# Editing a nanobody against a Bacillaceae cupin

The target is a cupin domain-containing protein from Bacillaceae.

Target sequence: MKLFRFAQEEGTLITQYDSHFKMTKLLANTGDVHMSCMYVNSGDCIGTHETTVPQLFLVVQGEGIVRGSDKQEMRVKAGEAAFWKAGEYHAARSETGMMAIVIEGLDIKPDQFMKEFLPTPTPETSLY

Starting nanobody, numbered sequentially along the chain: QVQLQESGGGLVQPGGSLRLSCAASGRTINEFFTSWFRQAPGKEREFVAVASPGLRLIFYADSVQGRFTVSRDDAKNTVYLQMNSLKPEDTAVYYCAIKDFPTKGPPKVYWGQGTQVTVSA

The predicted pose of the binder on its target:
């Protein structure tokens, strides 16, 4: 599992056509992709299962916990994303609720567009 | 409902070839992302290959890249895994899977029952 930032701090200022906004590119040059909006409400979860199609899980609102095949749980918040390659196990949950945009497809290359980060595990991860 | 049936497994000598088949019933297999996984005795199931609908894009595990090829036969509603230059470490039960993304409801993965491949010296 790799984690990425797409929050406005990583964004590019766009001024074309007298514009003023920040843009973070998420993907490009994809073939077949599927996109969904997932609401992981307080106490809800995405149960552990195999990733058969690469998945980008973009937290847009709230925060939650993501887990890959290494079973290490990592906190993610709005402007952060998790990416699971085919063959990894994945899971997610939220104590307080989150909304995520989920993109599934083969040609999703988040490291080409978004900055990867290595989060410190939560202090409570070792207590579970 | 969709049903998957793998076939084409067997015993082969190192350096040999096999072609696995994944036949779908109930729906057109080209509607789905199609995956191959394998599980050796005492090991976790591992990724082999994944293809987008219609095989527009195909990704392989590094361990099989250049030796294994995914193909299809639309008339038979079947996806194939051509396995060349087989090694003893390719010995496993091979599974095909499809992922469906219905217009309504959650995405769903369907697994076949698996077919045994044994590569013995």
């Amino acid at each position: 599992m790799k984690l990425f930032r797409f929050a406005q701090e990583e964004g590019t200022l766009i001024t074309q056509y007298d514009s003023h906004f920040k843009m973070t590119k998420l993907l490009a040059n994809t073939g077949d992709v599927h996109m969904s909006c997932m609401y992981v409400n307080s106490g809800d979860c995405i149960g552990t299962h195999e990733t058969t199609v690469p998945q980008l899980f973009l937290v847009v609102q709230g925060e939650g916990i993501v887990r890959g095949s290494d079973k290490q749980e990592m906190r993610v918040k709005a402007g952060e994303a998790a990416f699971w390659k085919a063959g990894e196990y994945h899971a997610a949950r939220s104590e307080t609720g989150m909304m995520a945009i989920v993109i599934e497809g083969l040609d999703i290359k988040p490291d080409q567009f978004m900055k990867e980060f290595l989060p410190t595990p939560t202090p409570e991860t070792s207590l579970y | 409902q969709v049903q998957l049936q793998e076939s084409g497994g067997g015993l082969v000598q190192p350096g040999g070839s096999l072609r696995l088949s994944c036949a779908a019933s109930g729906r057109t297999i080209n509607e789905f992302f199609t995956s191959w996984f394998r599980q050796a005795p005492g090991k976790e199931r591992e990724f082999v290959a994944v293809a987008s609908p219609g095989l527009r894009l195909i990704f392989y595990a590094d361990s099989v890249q250049g030796r294994f090829t995914v193909s299809r036969d639309d008339a038979k509603n079947t996806v194939y895994l051509q396995m060349n230059s087989l090694k003893p470490e390719d010995t496993a039960v091979y599974y095909c899977a499809i992922k469906d993304f219905p217009t309504k409801g959650p995405p769903k993965v369907y697994w076949g029952q698996g077919t045994q491949v044994t590569v013995s010296a």

All structures and binding outcomes here are computed predictions, with no experiment behind them.

## CDR3 and the flanks of the interface

Trial 1 makes E31D+P107H, and affinity for the target will probably increase. Binder position 31 has no lasting contact before or after. In CDR3, P107 only grazes target E104, whereas H107 hydrogen-bonds to it, supplying a donor that proline lacks. That is a plausible source of the gain, though neither edit is tested alone. Both are carried forward.

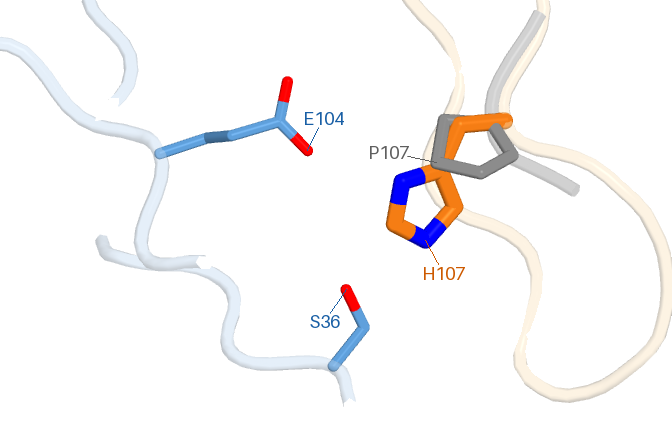
P107H beside target S36 and E104, with the old side chain gray, the new one orange and target residues blue. Only one of the repeated predictions is pictured each time, with dashes for its possible hydrogen bonds; the text follows the consensus of the predictions, so the two can differ.

In trial 2, the V109R variant is predicted to bind far more weakly than the running best. V109 in CDR3 rests against target T52, and with arginine there is no reliable docking to inspect. A long, charged side chain may be a poor substitute in this small nonpolar contact.

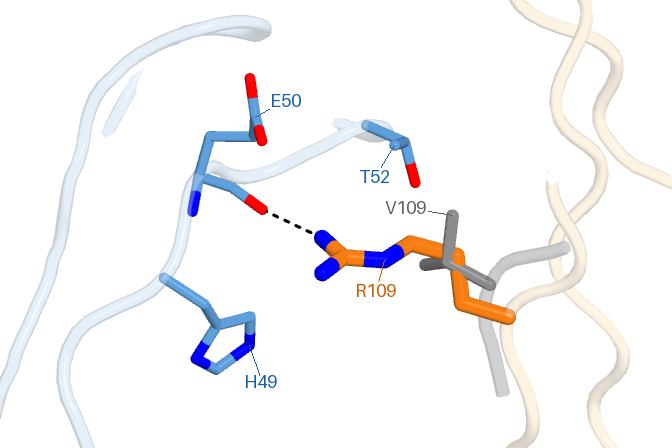
V109R with target H49, E50 and T52.

Trial 3 introduces V50E+F101W, which greatly impairs predicted binding. V50 in CDR2 touches target L106, while F101 in CDR3 lies against target H34 and E104. The variant finds no convincing placement. Burying a carboxylate against leucine should be costly, but the bulkier tryptophan could also contribute.

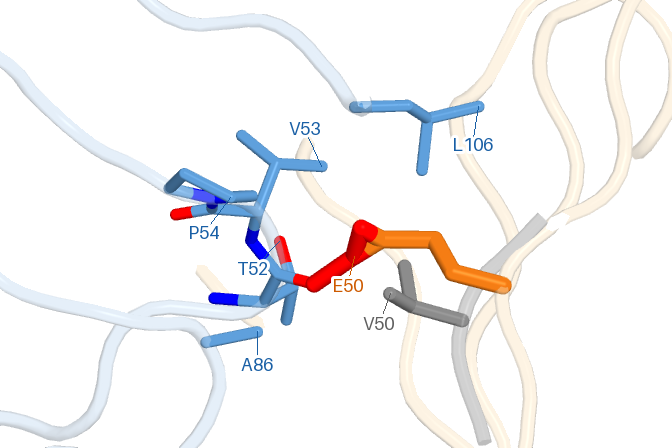
V50E with target T52, V53, A86 and L106.

With F101W+V109Y in trial 4, affinity will probably decrease. W101 keeps target H34 and reaches M35 and S36, but leaves E104. Y109 keeps target T52 and adds a hydrogen bond to H49. Elsewhere, binder H107 loses its bond to target E104, and binder K99 comes off target V53, losses that may outweigh the new contacts. Since W101 can be docked here, suspicion for the previous collapse leans toward V50E.

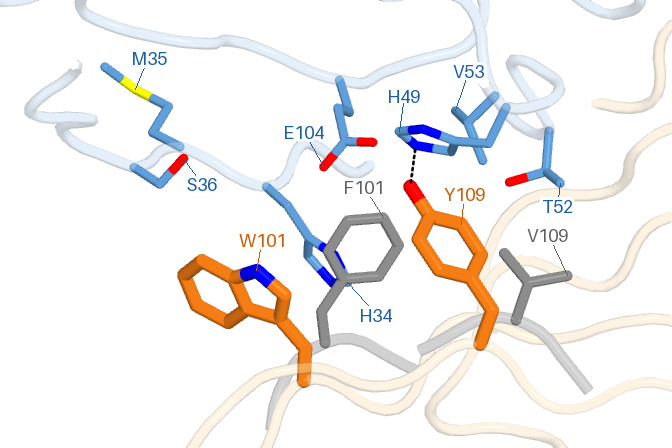
F101W+V109Y with target H34, M35, S36, H49, T52 and E104.

## CDR1 and CDR2 around target L106

In trial 5, the F33L+L57F variant has a far weaker modelled hold than the running best. F33 in CDR1 nestles among target D32, H34, V53, G105 and L106, and L57 in CDR2 lies against target L106 and D107. Both edits thus disturb the same patch, and with no trustworthy complex their effects cannot be separated.

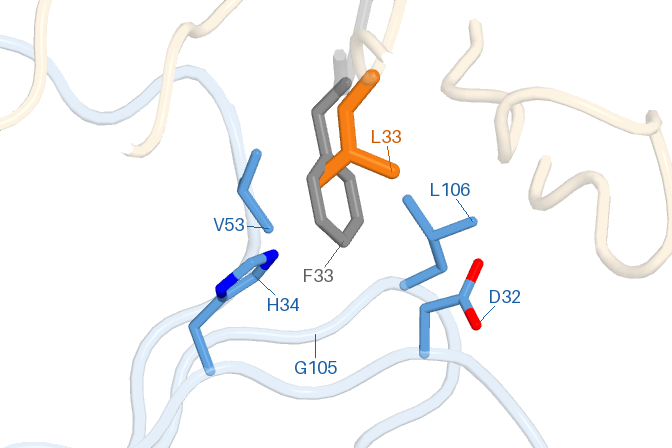
F33L among target D32, H34, V53, G105 and L106.

Introduced in trial 6, F33M severely impairs predicted binding. The contacts of the F33 ring give way to no dependable arrangement. Methionine is hydrophobic but thin and flexible, so greasiness alone seems insufficient here.

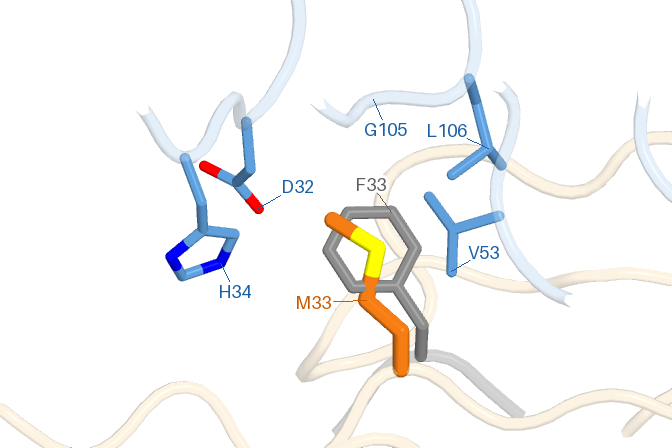
F33M with target D32, H34, V53 and L106.

Trial 7 makes A51R, and affinity is expected to fall. Alanine and arginine alike only brush target L106 from this CDR2 position, and binder S35 even picks up a hydrogen bond to the backbone of target T52. The contacts do not explain the loss.

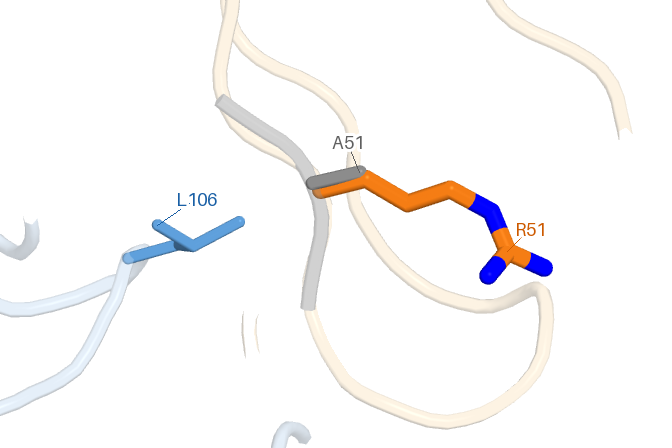
A51R beside target L106.

In trial 8, the F33I+F101Y variant is predicted to bind more weakly than the running best. I33 holds target V53 and L106 but gives up D32, H34 and G105. In CDR2, S52 loses target L106 and P53 loses target D32. Y101 keeps the phenylalanine's contacts and adds a hydrogen bond to target E104, which apparently cannot offset the thinner packing. Either isoleucine's shape or the tyrosine could be why this complex still holds together.

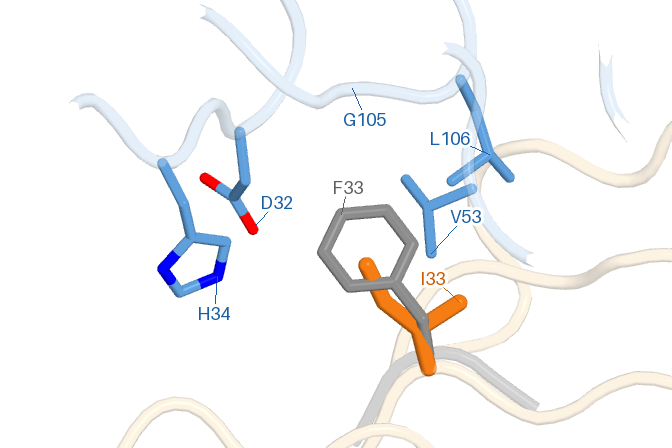
F33I among target D32, H34, V53, G105 and L106.

Trial 9 introduces F33E, which sharply impairs computed binding and leaves no credible docking. A carboxylate in the ring's place would face nonpolar target V53 and L106 and acidic D32, probably paying for both desolvation and charge repulsion.

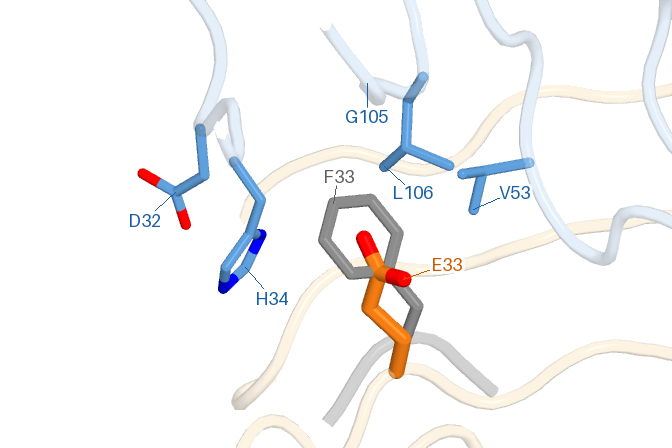
F33E with target D32, H34, V53 and L106.

With F33L alone in trial 10, affinity will probably drop steeply. No reliable complex emerges, so this edit suffices for a collapse like that of trial 5, and the effect of L57F remains unknown. Leucine presumably cannot span target H34, V53 and L106 as the flat ring does.

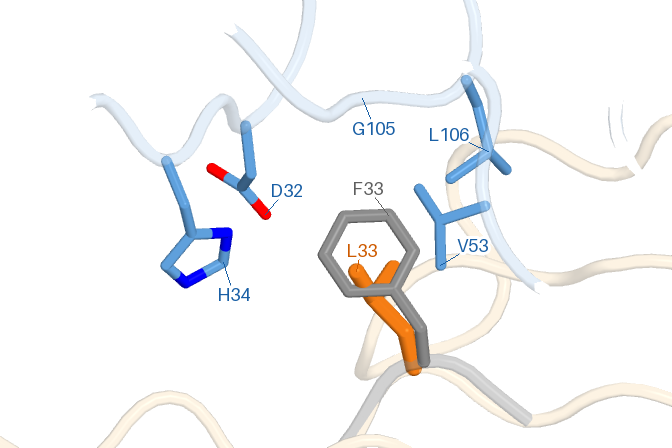
F33L with target H34, V53, G105 and L106.

In trial 11, the F33K variant is predicted to be far weaker than the running best. Lysine could in principle pair with target D32, yet the binder has no settled position. With both charges faring badly, the likelier problem is loss of the ring's broad packing surface.

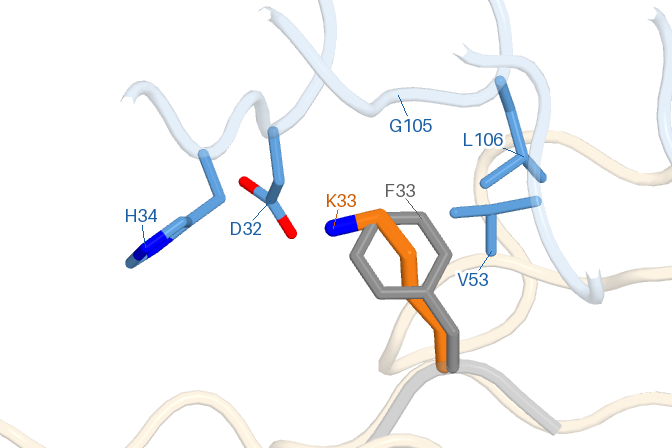
F33K with target D32, H34, V53 and L106.

## Around target D32 and H34

Trial 12 introduces F101A, which impairs predicted binding. Alanine still touches target H34 but no longer reaches E104, and the binder shifts on the target. Binder K99 now leans on target E104 and binder S35 bonds to the backbone of target T52, without making up the loss. The ring probably helps brace CDR3 against these strands.

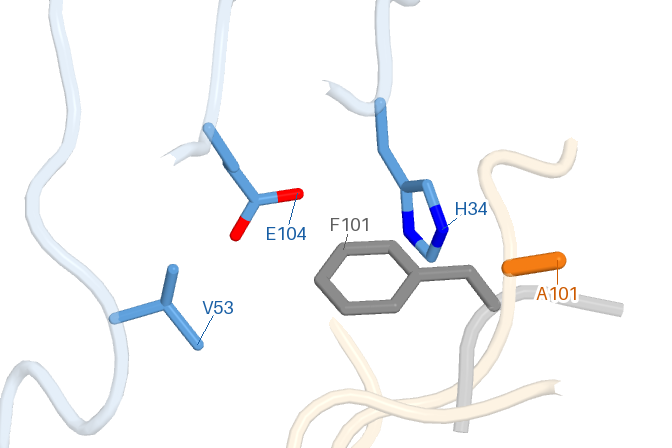
F101A with target H34, V53 and E104.

With L57Q in trial 13, affinity will probably rise. The leucine's contacts with target L106 and D107 are exchanged for a hydrogen bond from glutamine to the backbone of target D32. Binder S52 also trades target L106 for a hydrogen bond to D32, so CDR2 seems better tied to that loop. Binder S35 gains its backbone bond too, though it also does so in weaker variants. L57Q is carried forward.

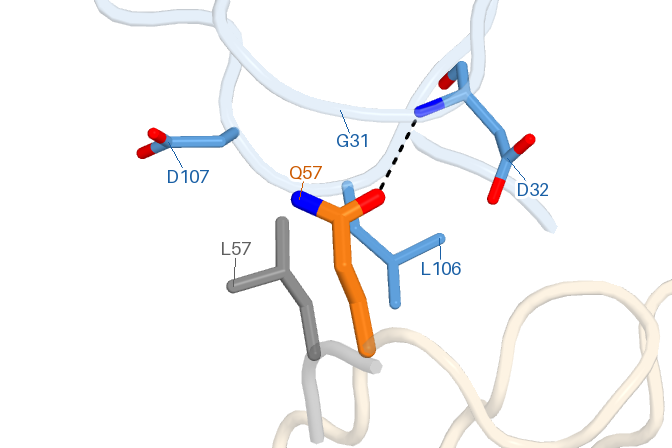
L57Q with target G31, D32, L106 and D107.

In trial 14, the F33Q+F101N variant has a far weaker computed hold than the updated running best. There, both rings touch target H34, and F33 also covers target D32, V53 and L106. Two amides yield no convincing complex, which fits the earlier losses at both positions without showing each edit's share.

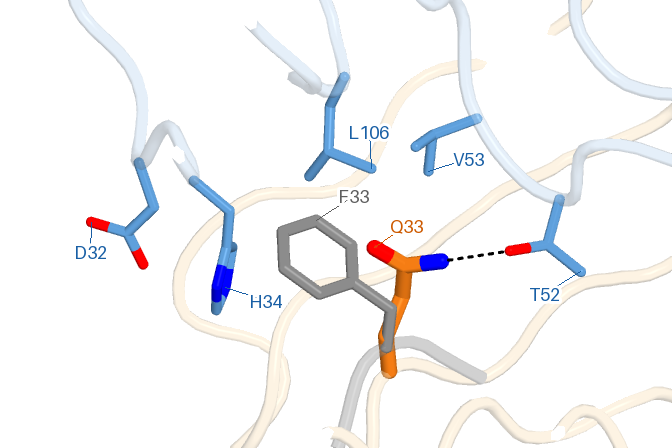
F33Q with target D32, H34, T52, V53 and L106.

## Around target T52, V53 and E104

Introduced in trial 15, S35R greatly impairs predicted binding. The small CDR1 serine hydrogen-bonds to the backbone of target T52, while the arginine variant cannot be placed with confidence. So close an approach to the main chain probably leaves no room for a long side chain.

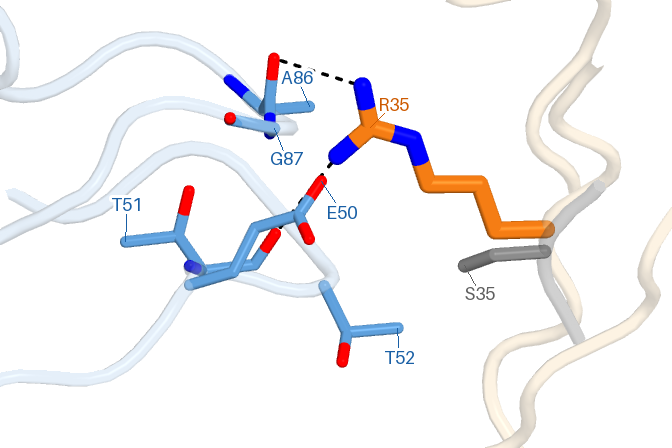
S35R with target E50, T51, T52, A86 and G87.

Trial 16 makes K99N, and affinity is expected to increase. K99 in CDR3 lies against target V53 and E104 and forms a salt bridge with the latter. Asparagine keeps the V53 contact and hydrogen-bonds to both target H34 and E104. A compact amide linking neighbouring strands may be worth more than a flexible charge that is costly to desolvate. The edit is kept.

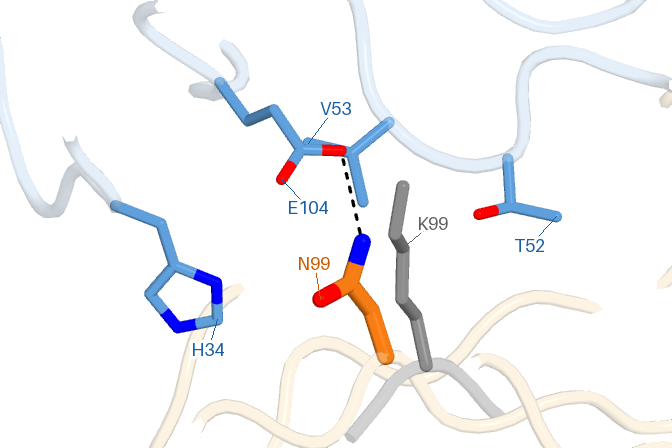
K99N with target H34, T52, V53 and E104.

## The whole interface

The best design overall is E31D+L57Q+K99N+P107H. It is predicted to bind far better than the start, with moderate confidence in the modelled interface.

Final sequence: QVQLQESGGGLVQPGGSLRLSCAASGRTINDFFTSWFRQAPGKEREFVAVASPGLRQIFYADSVQGRFTVSRDDAKNTVYLQMNSLKPEDTAVYYCAINDFPTKGPHKVYWGQGTQVTVSA

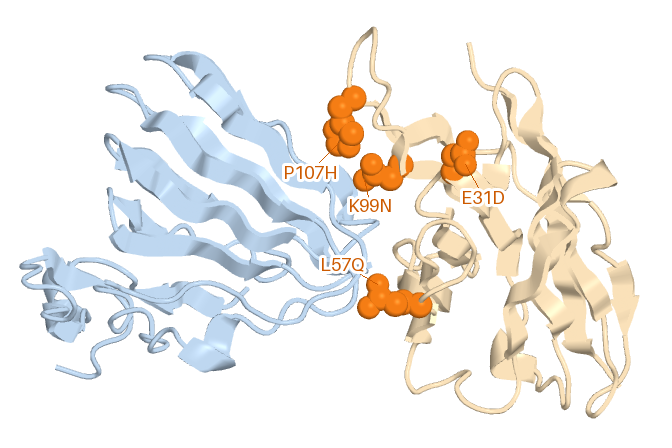
The final complex, with the target pale blue, the binder pale orange and side chains that differ from the start as orange spheres.

The predictions favor phenylalanine at binder position 33, spanning target D32, H34, V53 and L106; every variant that replaces it fares worse. They also favor keeping F101 against target H34 and a small S35 against the backbone of target T52. Nonpolar binder V50 and F59 cover target L106. Framework F37, F47 and W111 line the patch formed by target E50, T52, A86 and G87, and binder R45 and R56 pair with target E50 and D32 respectively. Of these supporting residues, only V50 is ever edited.

Around that core, the predictions favor hydrogen-bonding side chains: glutamine at 57 for the backbone of target D32, asparagine at 99 for target H34 and E104, and probably histidine at 107 for target E104. They argue against aliphatic, polar or charged replacements at 33, trimming away the ring at 101, arginine at 35, 51 or 109 and, less certainly, an acid at 50.